# Designing a minibinder for a DUF58 domain-containing protein

The target is a DUF58 domain-containing protein.

Target sequence: MVLAAAEVSRLERLQLATSRRLAGHLSGEHRSPRAGTSLDFAGHRPYTPGDDLRRVDWPALARLDTPLVRLFDAEEDRDVRVLVDTSASMGYGGKLRQAVRLAGALGVVAMARRDATWLHTTARAAPRRFRGSAGVPALLDALADLAPAGPTALVDAALDLAARPGPPGISVLVSDLLDEDWEASVRRLAARGGEAIVAHVLGEVDLHPDLDGDLDLVDAETGRSVPVSLSAAARAVYERRVARWLESVAAACRSAGVEHLVVPAEADIVPLLLGAWRQAGALR

Starting binder sequence: SRREESDRQQEEGLRRFAAAARAAGLPPINILMLDTLLEVLRRYPGISSFTITYQGERFTIELD

Modelled complex:
């Protein structure tokens, strides 16, 4: 199960409450004939003669029989594209489970705001589009079917995502980034434009490996065994390398204008997202 | 150059080590851990195999 029904309900309710509050604040601003564009999580106000017809939300008119005007800038389509790394390494430490939970939660929030969610994977299948609250069960089913397999093709998947037509929207890369080409993947994600997020999923074993390893070395010439214990120094060397790597990822993301969020595989995803949404400003 | 030759030798050793670990059935080991283990193993030239305990299971890795 990707998300429990209670988790879905909480994510949907919180987003709706935020949108309603924001809409109340903005309705007074948009009484002028040229309200202009502003970032607005609620997204709409009633059409007034003289408004730019390109800003009319025609799907909402068809559904609500009331002409509404979008309040967003020229980049009004805020679809969320989530690229989930399904490589074999994601199958350890609960990382893929966390990745699909994160992707599902982002999709629920986006589709409660009437944005579409596109699911991309490193398995190189065509991305799938999900829309509206009615699309949430299909998104969660698609995520539940993901399984860890194969080598990391993250750079190619990021290139494919960046090349997709349409407004840049919000792009989220969900991966442990434990491959040689991680930096190229970040740059490819950023090249699409719009808002880009790296959700850096890491398990406890990635940060503090359980290496209770005795190395029993066998001499090729004599066949004798020589036991060698991993020392605290070898563990310290690994942990220092991980720390430097994490700093490098954060620096590369910062340089590319990409938000970097570390996502512990063991964390409760709903509280993490509620904090991260406010801090990152993603999917405003 | 000696640096280019040394780098090529290190990359080949890492590739062989990763392949041997996969053949032994070890779960995928990230590149940072492979580098660390290879550094430790360089202290013991002439070994033909080694055994490591990972997540409570023992794996024997054969080296060429």
């Amino acid at each position: 199960m990707v998300l429990a029904a209670a988790e879905v309900s909480r994510l949907e309710r919180l987003q709706l409450a935020t949108s309603r509050r924001l809409a109340g604040h903005l309705s007074g601003e948009h009484r002028s004939p040229r309200a202009g564009t502003s970032l607005d999580f609620a997204g709409h106000r009633p059409y007034t003669p003289g408004d730019d017809l390109r800003r009319v939300d025609w799907p909402a008119l068809a559904r609500l029989d009331t002409p509404l005007v979008r309040l967003f800038d020229a980049e009004e389509d805020r679809d969320v594209r989530v690229l989930v790394d399904t490589s074999a390494s994601m199958g350890y430490g609960g990382k893929l489970r966390q990745a699909v939970r994160l992707a599902g939660a982002l999709g629920v929030v986006a589709m409660a705001r009437r944005d579409a969610t596109w699911l991309h994977t490193t398995a190189r299948a065509a991305p799938r589009r999900f829309r509206g609250s009615a699309g949430v069960p299909a998104l969660l089913d698609a995520l539940a079917d993901l399984a860890p397999a194969g080598p990391t093709a993250l750079v190619d998947a990021a290139l494919d995502l960046a090349a997709r037509p349409g407004p840049p929207g919000i792009s989220v890369l969900v991966s442990d980034l434990l491959d040689e080409d991680w930096e190229a993947s970040v740059r490819r994600l950023a090249a699409r434009g719009g808002e880009a997020i790296v959700a850096h999923v890491l398990g406890e074993v990635d940060l503090h490996p359980d290496l209770d390893g005795d190395l029993d070395l066998v001499d090729a010439e004599t066949g004798r065994s020589v036991p060698v214990s991993l020392s605290a120094a070898a563990r310290a060397v690994y942990e220092r390398r991980v720390a430097r790597w994490l700093e490098s990822v954060a620096a590369a993301c910062r340089s590319a204008g990409v938000e970097h969020l570390v996502v512990p595989a063991e964390a409760d995803i709903v509280p993490l997202l509620l904090g991260a949404w406010r801090q990152a400003g993603a999917l405003r | 150059s000696r640096r280019e030759e040394s780098d090529r030798q290190q990359e080949e050793g890492l590739r062989r080590f990763a392949a041997a670990a996969r053949a032994a059935g070890l779960p995928p080991i990230n590149i940072l851990m492979l580098d660390t283990l290879l550094e430790v193993l360089r202290r013991y030239p002439g070994i033909s195999s080694f055994t490591i305990t990972y997540q409570g299971e023992r794996f024997t890795i054969e080296l060429d």

Nothing here was measured in a laboratory: all structures and effects on binding are computed predictions.

## The binder's first strand and flanking loops

Problem: The starting binder is the first baseline. Its S6 has no lasting target contact, while its Q55, just past the first strand, grazes target V205 and D210. What does S6Q/Q55Y do?

Solution: Predicted affinity increases greatly, and this design becomes the baseline. Binder Y55 rests against target P209 and D210 and hydrogen-bonds to the latter's backbone, while binder Q6 makes no lasting contact. The tyrosine probably anchors the strand's end, though neither mutation is tested alone.

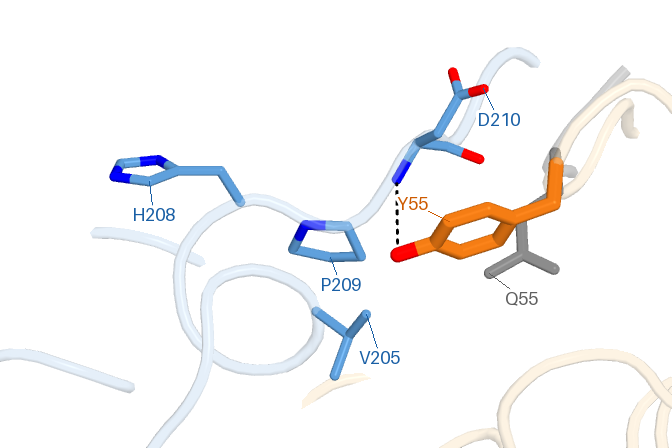
Q55Y, with the old side chain gray, the new one orange, and target V205, H208, P209 and D210 blue. Throughout, dashed lines are the polar contacts of just the one model drawn; a bond that most other predictions lack is treated as absent in the text.

Problem: Binder T51, in the first strand, forms a backbone hydrogen bond with target D214. How does T51H fare?

Solution: It ranks far worse and is dropped. The histidine lies against target D216 without that bond, and binder L41 loses target L215. Threonine's branched side chain favors an extended backbone, which may keep the strands paired.

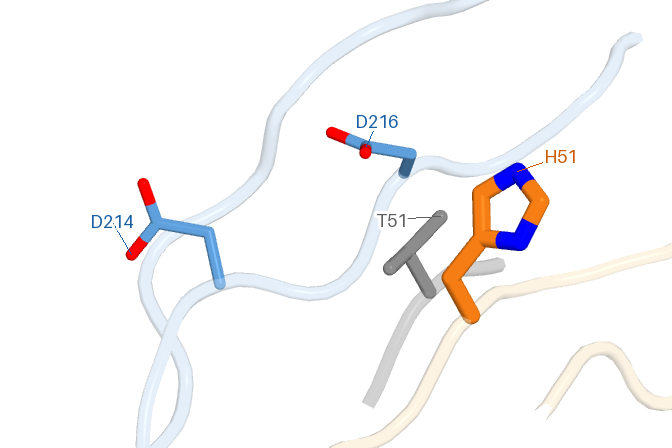
T51H beside target D214 and D216.

Problem: Binder P28, in the loop between the helices, contacts target Y92, and binder Y55 holds target P209 and D210. What follows from P28I/Y55R?

Solution: The pair is expected to hurt badly, so the baseline stays. The isoleucine keeps target Y92 and adds A88, but the arginine gives up the tyrosine's contacts and only brushes target Y92. Losing that anchor is the likelier cause, although removing a rigid proline could contribute.

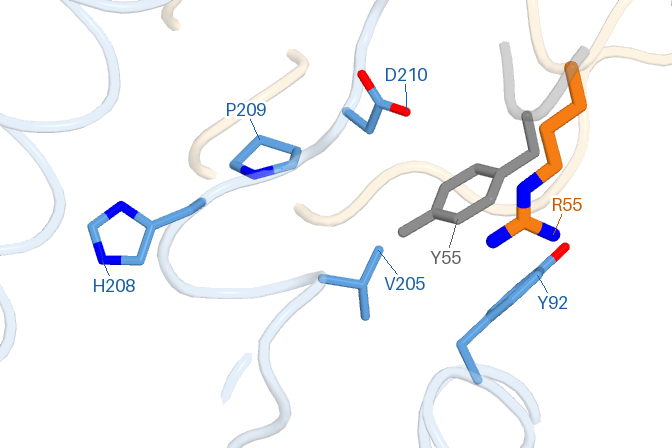
Y55R with target Y92, V205, H208, P209 and D210.

Problem: Binder L26, also between the helices, has only marginal contact with target Y92. Does L26I matter?

Solution: Predicted affinity decreases, and leucine stays. The marginal contact persists, but binder L41 and Y44 both lose target L215, with the tyrosine picking up target L230. Branching nearer the backbone may disturb the binder's own packing; the local contacts offer no explanation.

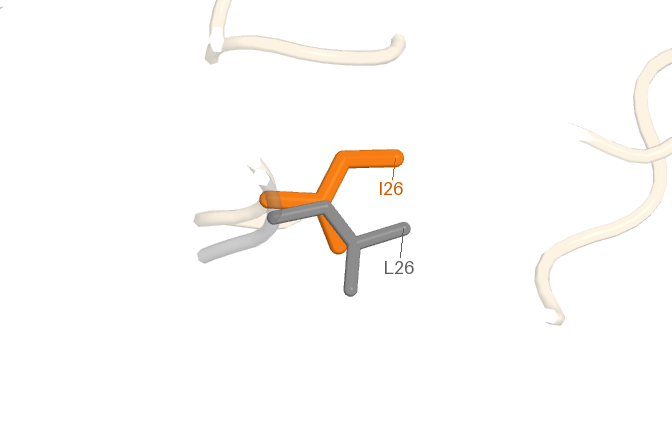
L26I, with no target residue near enough to draw.

## The second helix and neighboring strand

Problem: Binder G25 skims target Y92, while binder T36, in the second helix, sits against target A234, V237 and Y238. What is the effect of G25V/T36Q?

Solution: This design ranks far worse and is discarded. The valine has no lasting contact, and the glutamine only grazes target A234, V237 and R241. The binder shifts, its R22 gaining a salt bridge to target E180 as its M33 leaves target P209. Glutamine may be too long for this snug site, or the loop may need glycine's flexibility.

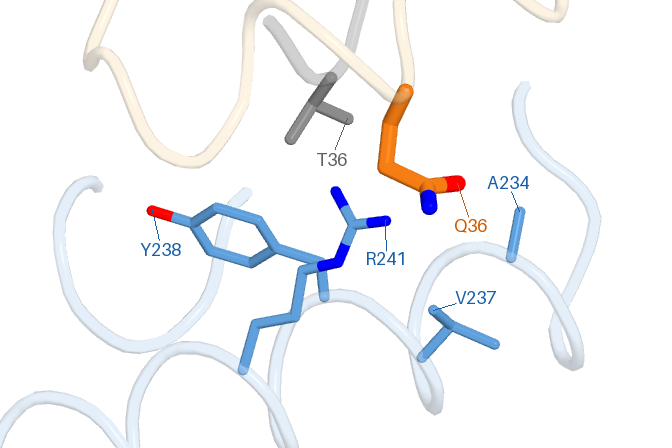
T36Q with target A234, V237, Y238 and R241.

Problem: In the strand, binder I52 contacts target L211 and L230, and binder T53 touches target D212 and pairs with its backbone. How does I52M/T53R compare?

Solution: It is predicted to be harmless but no real gain, so the baseline stands. Methionine reaches both leucines, and arginine keeps the backbone bond. Preserving hydrophobic contact and strand pairing seems to suffice here.

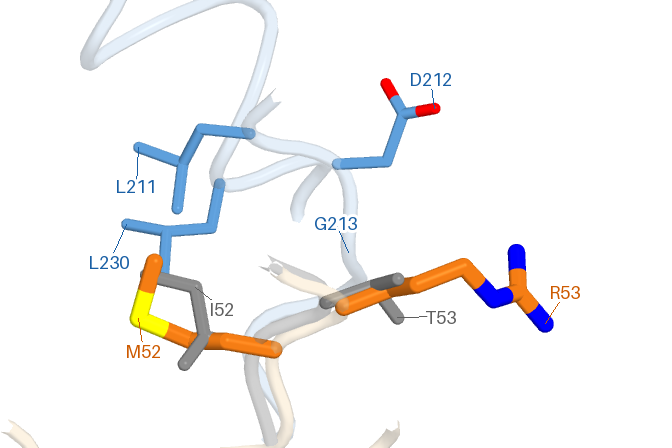
I52M/T53R with target L211, D212, G213 and L230.

Problem: Binder I52 again starts against target L211 and L230, and binder Y55 against target P209 and D210. What about I52T/Y55E?

Solution: Predicted affinity decreases sharply, and neither mutation is kept. The binder cannot be placed reliably, leaving its contacts unknown. Plausibly, threonine covers the leucines poorly, while glutamate removes the ring and brings negative charge near target D210.

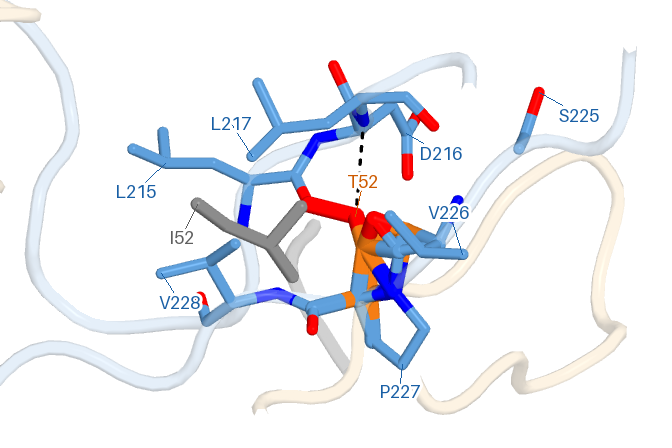
I52T with target residues including L215, D216, L217 and V228.

## Along the second helix

Problem: Binder I31, at the start of the second helix, touches target E180. What happens with I31F?

Solution: The mutation is expected to help and joins the baseline. The ring contacts target L178, D179, E180 and W245, probably covering surface that isoleucine cannot reach. Elsewhere, binder G25 and R43 gain hydrogen bonds to target Y92 and A233, respectively, while binder T53 loses its bond to target D212.

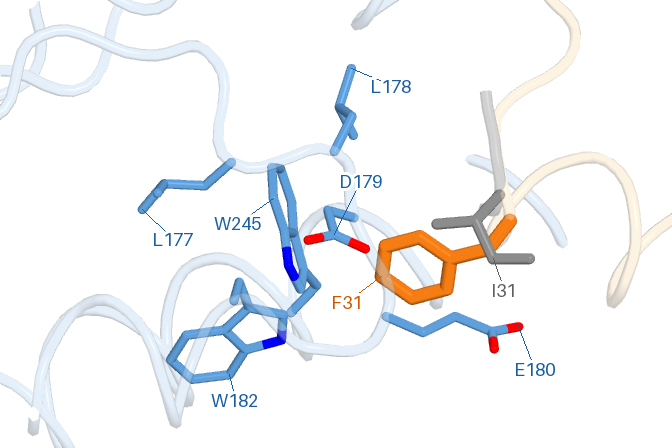
I31F with target L177, L178, D179, E180, W182 and W245.

Problem: At the helix's other end, binder R43 now hydrogen-bonds to the backbone of target A233. Where does R43V rank?

Solution: It ranks about level with the baseline, which is retained. Valine makes no lasting contact, but binder V40 and I52 gain target L230 and L211, respectively. The arginine's bond may be worth little, or these adjustments may offset its loss.

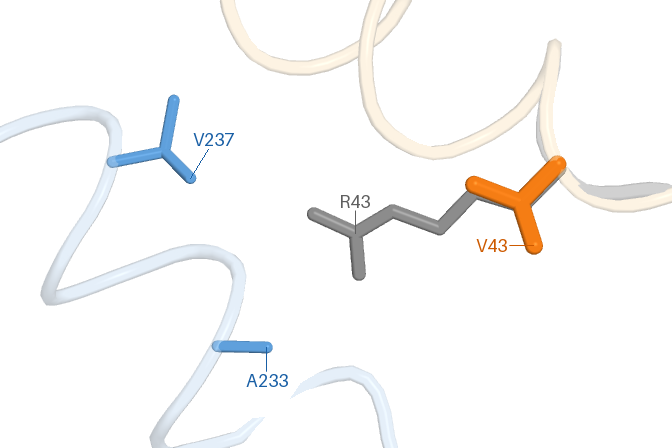
R43V near target A233 and V237.

Problem: Binder V40 lies against target A233 and A234. What does the larger side chain of V40W bring?

Solution: It is predicted to be harmful, so valine remains. Tryptophan contacts target L230 and A234. Despite gains elsewhere, binder L32, T36 and R43 lose contacts with the target helix, suggesting that the bulky ring disturbs how the helices meet.

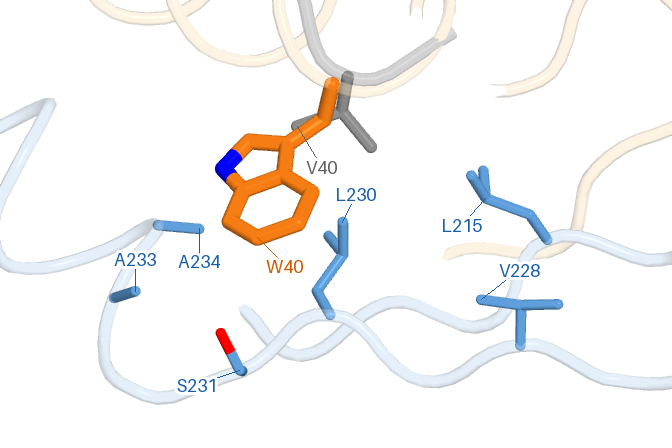
V40W with target residues including L230, A233 and A234.

Problem: Binder L32 nestles among target Y238, R241, V242 and W245, and binder Y44, just past the helix, covers target L217 and V228. How does L32F/Y44N do?

Solution: The design ranks far worse and is set aside. No dependable model of the complex emerges. Phenylalanine might crowd the leucine's site, and asparagine might leave a hydrophobic patch bare, but the two effects cannot be separated.

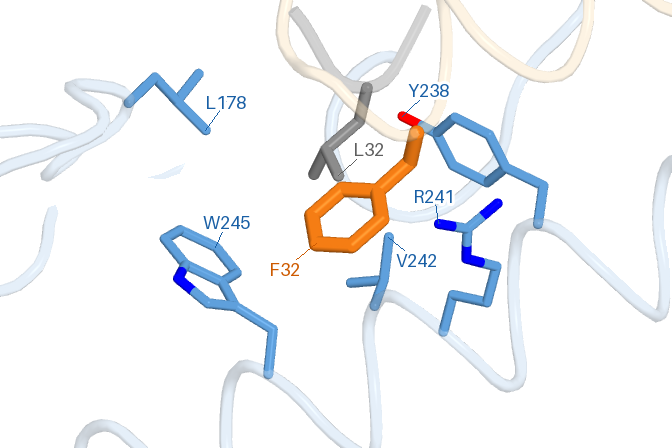
L32F with target L178, Y238, R241, V242 and W245.

Problem: Binder E39 forms a salt bridge with target R241, while binder Y54, in the strand, lightly touches target D210. What should E39K/Y54N do?

Solution: A large decrease in predicted affinity leaves the baseline in place. Lysine contacts target V237 but loses the bridge and sits near positively charged target R244. The asparagine has no lasting contact, and binder G25 and L26 lose their hydrogen bonds to target Y92. Charge repulsion is a likely contributor, though removing the tyrosine may also matter.

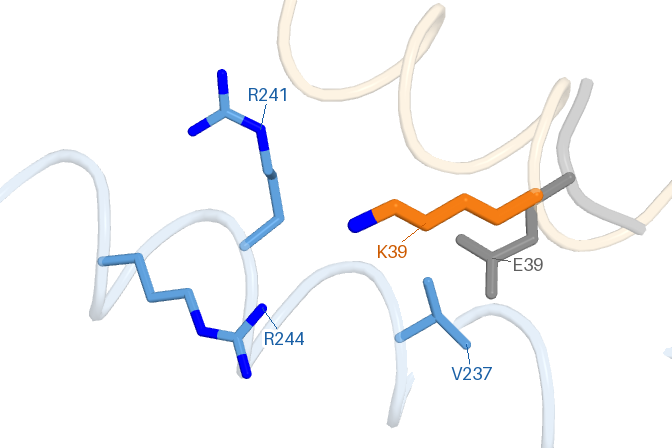
E39K with target V237, R241 and R244.

Problem: Binder F31 spans target L178, D179, E180 and W245. Proline often suits the start of a helix, so how does F31P fare?

Solution: It is expected to hurt and is not adopted. Proline just reaches target L178, and binder L32 loses target R241. As with isoleucine, a smaller side chain apparently cannot replace the aromatic ring's broad contact.

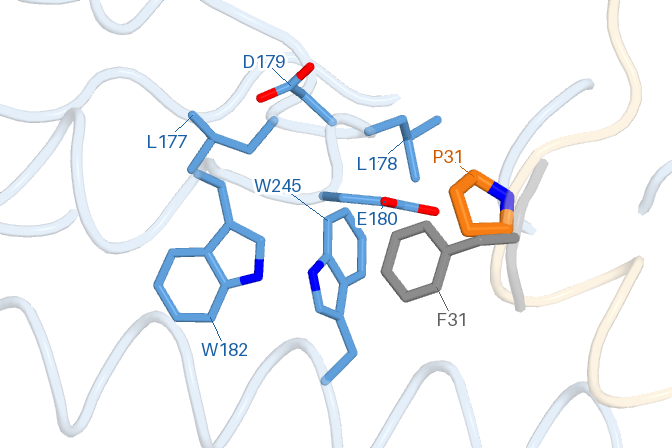
F31P with target residues including L178, D179, E180 and W245.

Problem: Binder D35 leans against target R241, and binder G56, in the turn between the strands, skims target D210. What comes of D35E/G56K?

Solution: The pair is predicted to be very harmful and is rejected. The binder's placement is too uncertain for contacts to explain why. The turn may need a backbone shape that glycine adopts easily, or the longer acid may fit poorly.

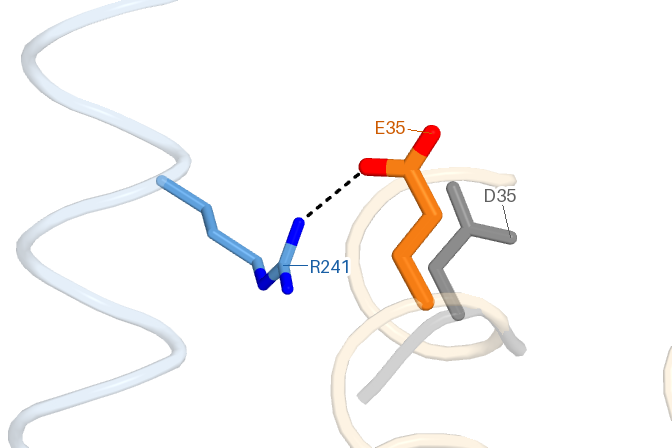
D35E beside target R241.

## The first helix, behind the interface

Problem: Binder Q10 and G13 lie in the first helix, neither in lasting contact with the target. Does Q10I/G13A change anything?

Solution: Predicted affinity increases, making this design the baseline. Neither new residue engages the target, but binder V40 trades target A234 for V237, binder Y44 regains target L215, and binder G46 pairs with target V218. Alanine favors helices more than glycine does, and isoleucine may improve internal packing, so a steadier fold is a plausible reason. Neither mutation can be credited alone.

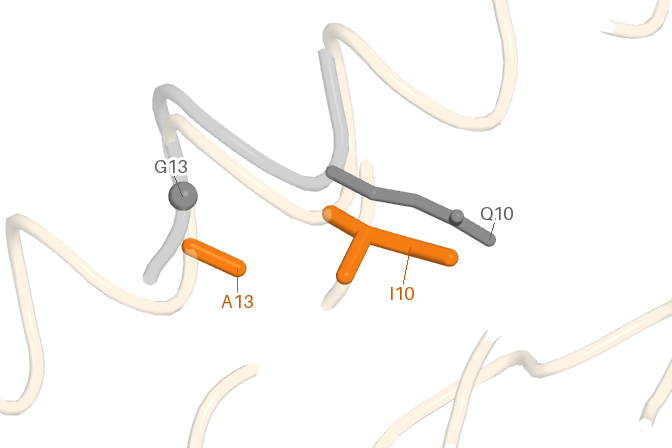
Q10I/G13A, with no target residue near enough to draw.

## The whole interface

The best design carries S6Q/Q10I/G13A/I31F/Q55Y. It ranks far better than the start, and its interface is predicted with confidence.

Final binder sequence: SRREEQDRQIEEALRRFAAAARAAGLPPINFLMLDTLLEVLRRYPGISSFTITYYGERFTIELD

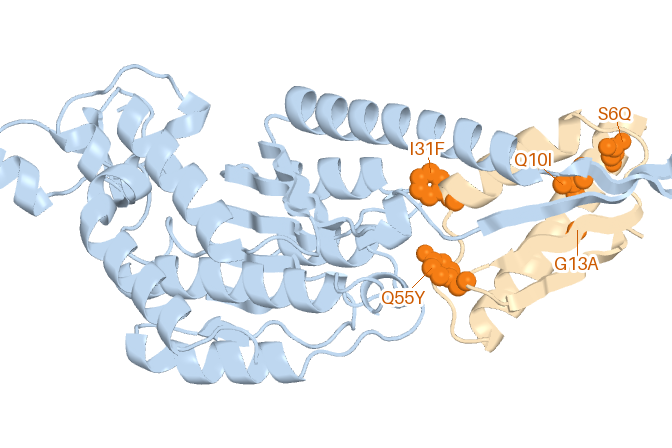
The final complex, with the target pale blue, the binder pale orange and the mutated side chains as orange spheres.

The predictions favor a binder that lays a helix against the target and pairs a strand with the backbone of target D212, D214 and D216. Along that binder strand, they favor threonine over histidine at 51, a hydrophobic residue at 52, and a tyrosine just beyond, at 55, against target P209 and D210. The binder loop from G25 to P28 holds target Y92, and binder Y44 covers target L215, L217 and V228.

On the binder helix, the favored pattern is an aromatic ring at 31, leucine at 32, compact side chains at 36 and 40, and acids at 35 and 39 facing target R241. The predictions argue against shrinking binder F31, putting tryptophan at 40 or swapping leucine for isoleucine at 26. Less certainly, because these mutations come in pairs, they also discourage a charge at 55, a positive charge at 39, and replacing the binder's loop glycines at 25 and 56.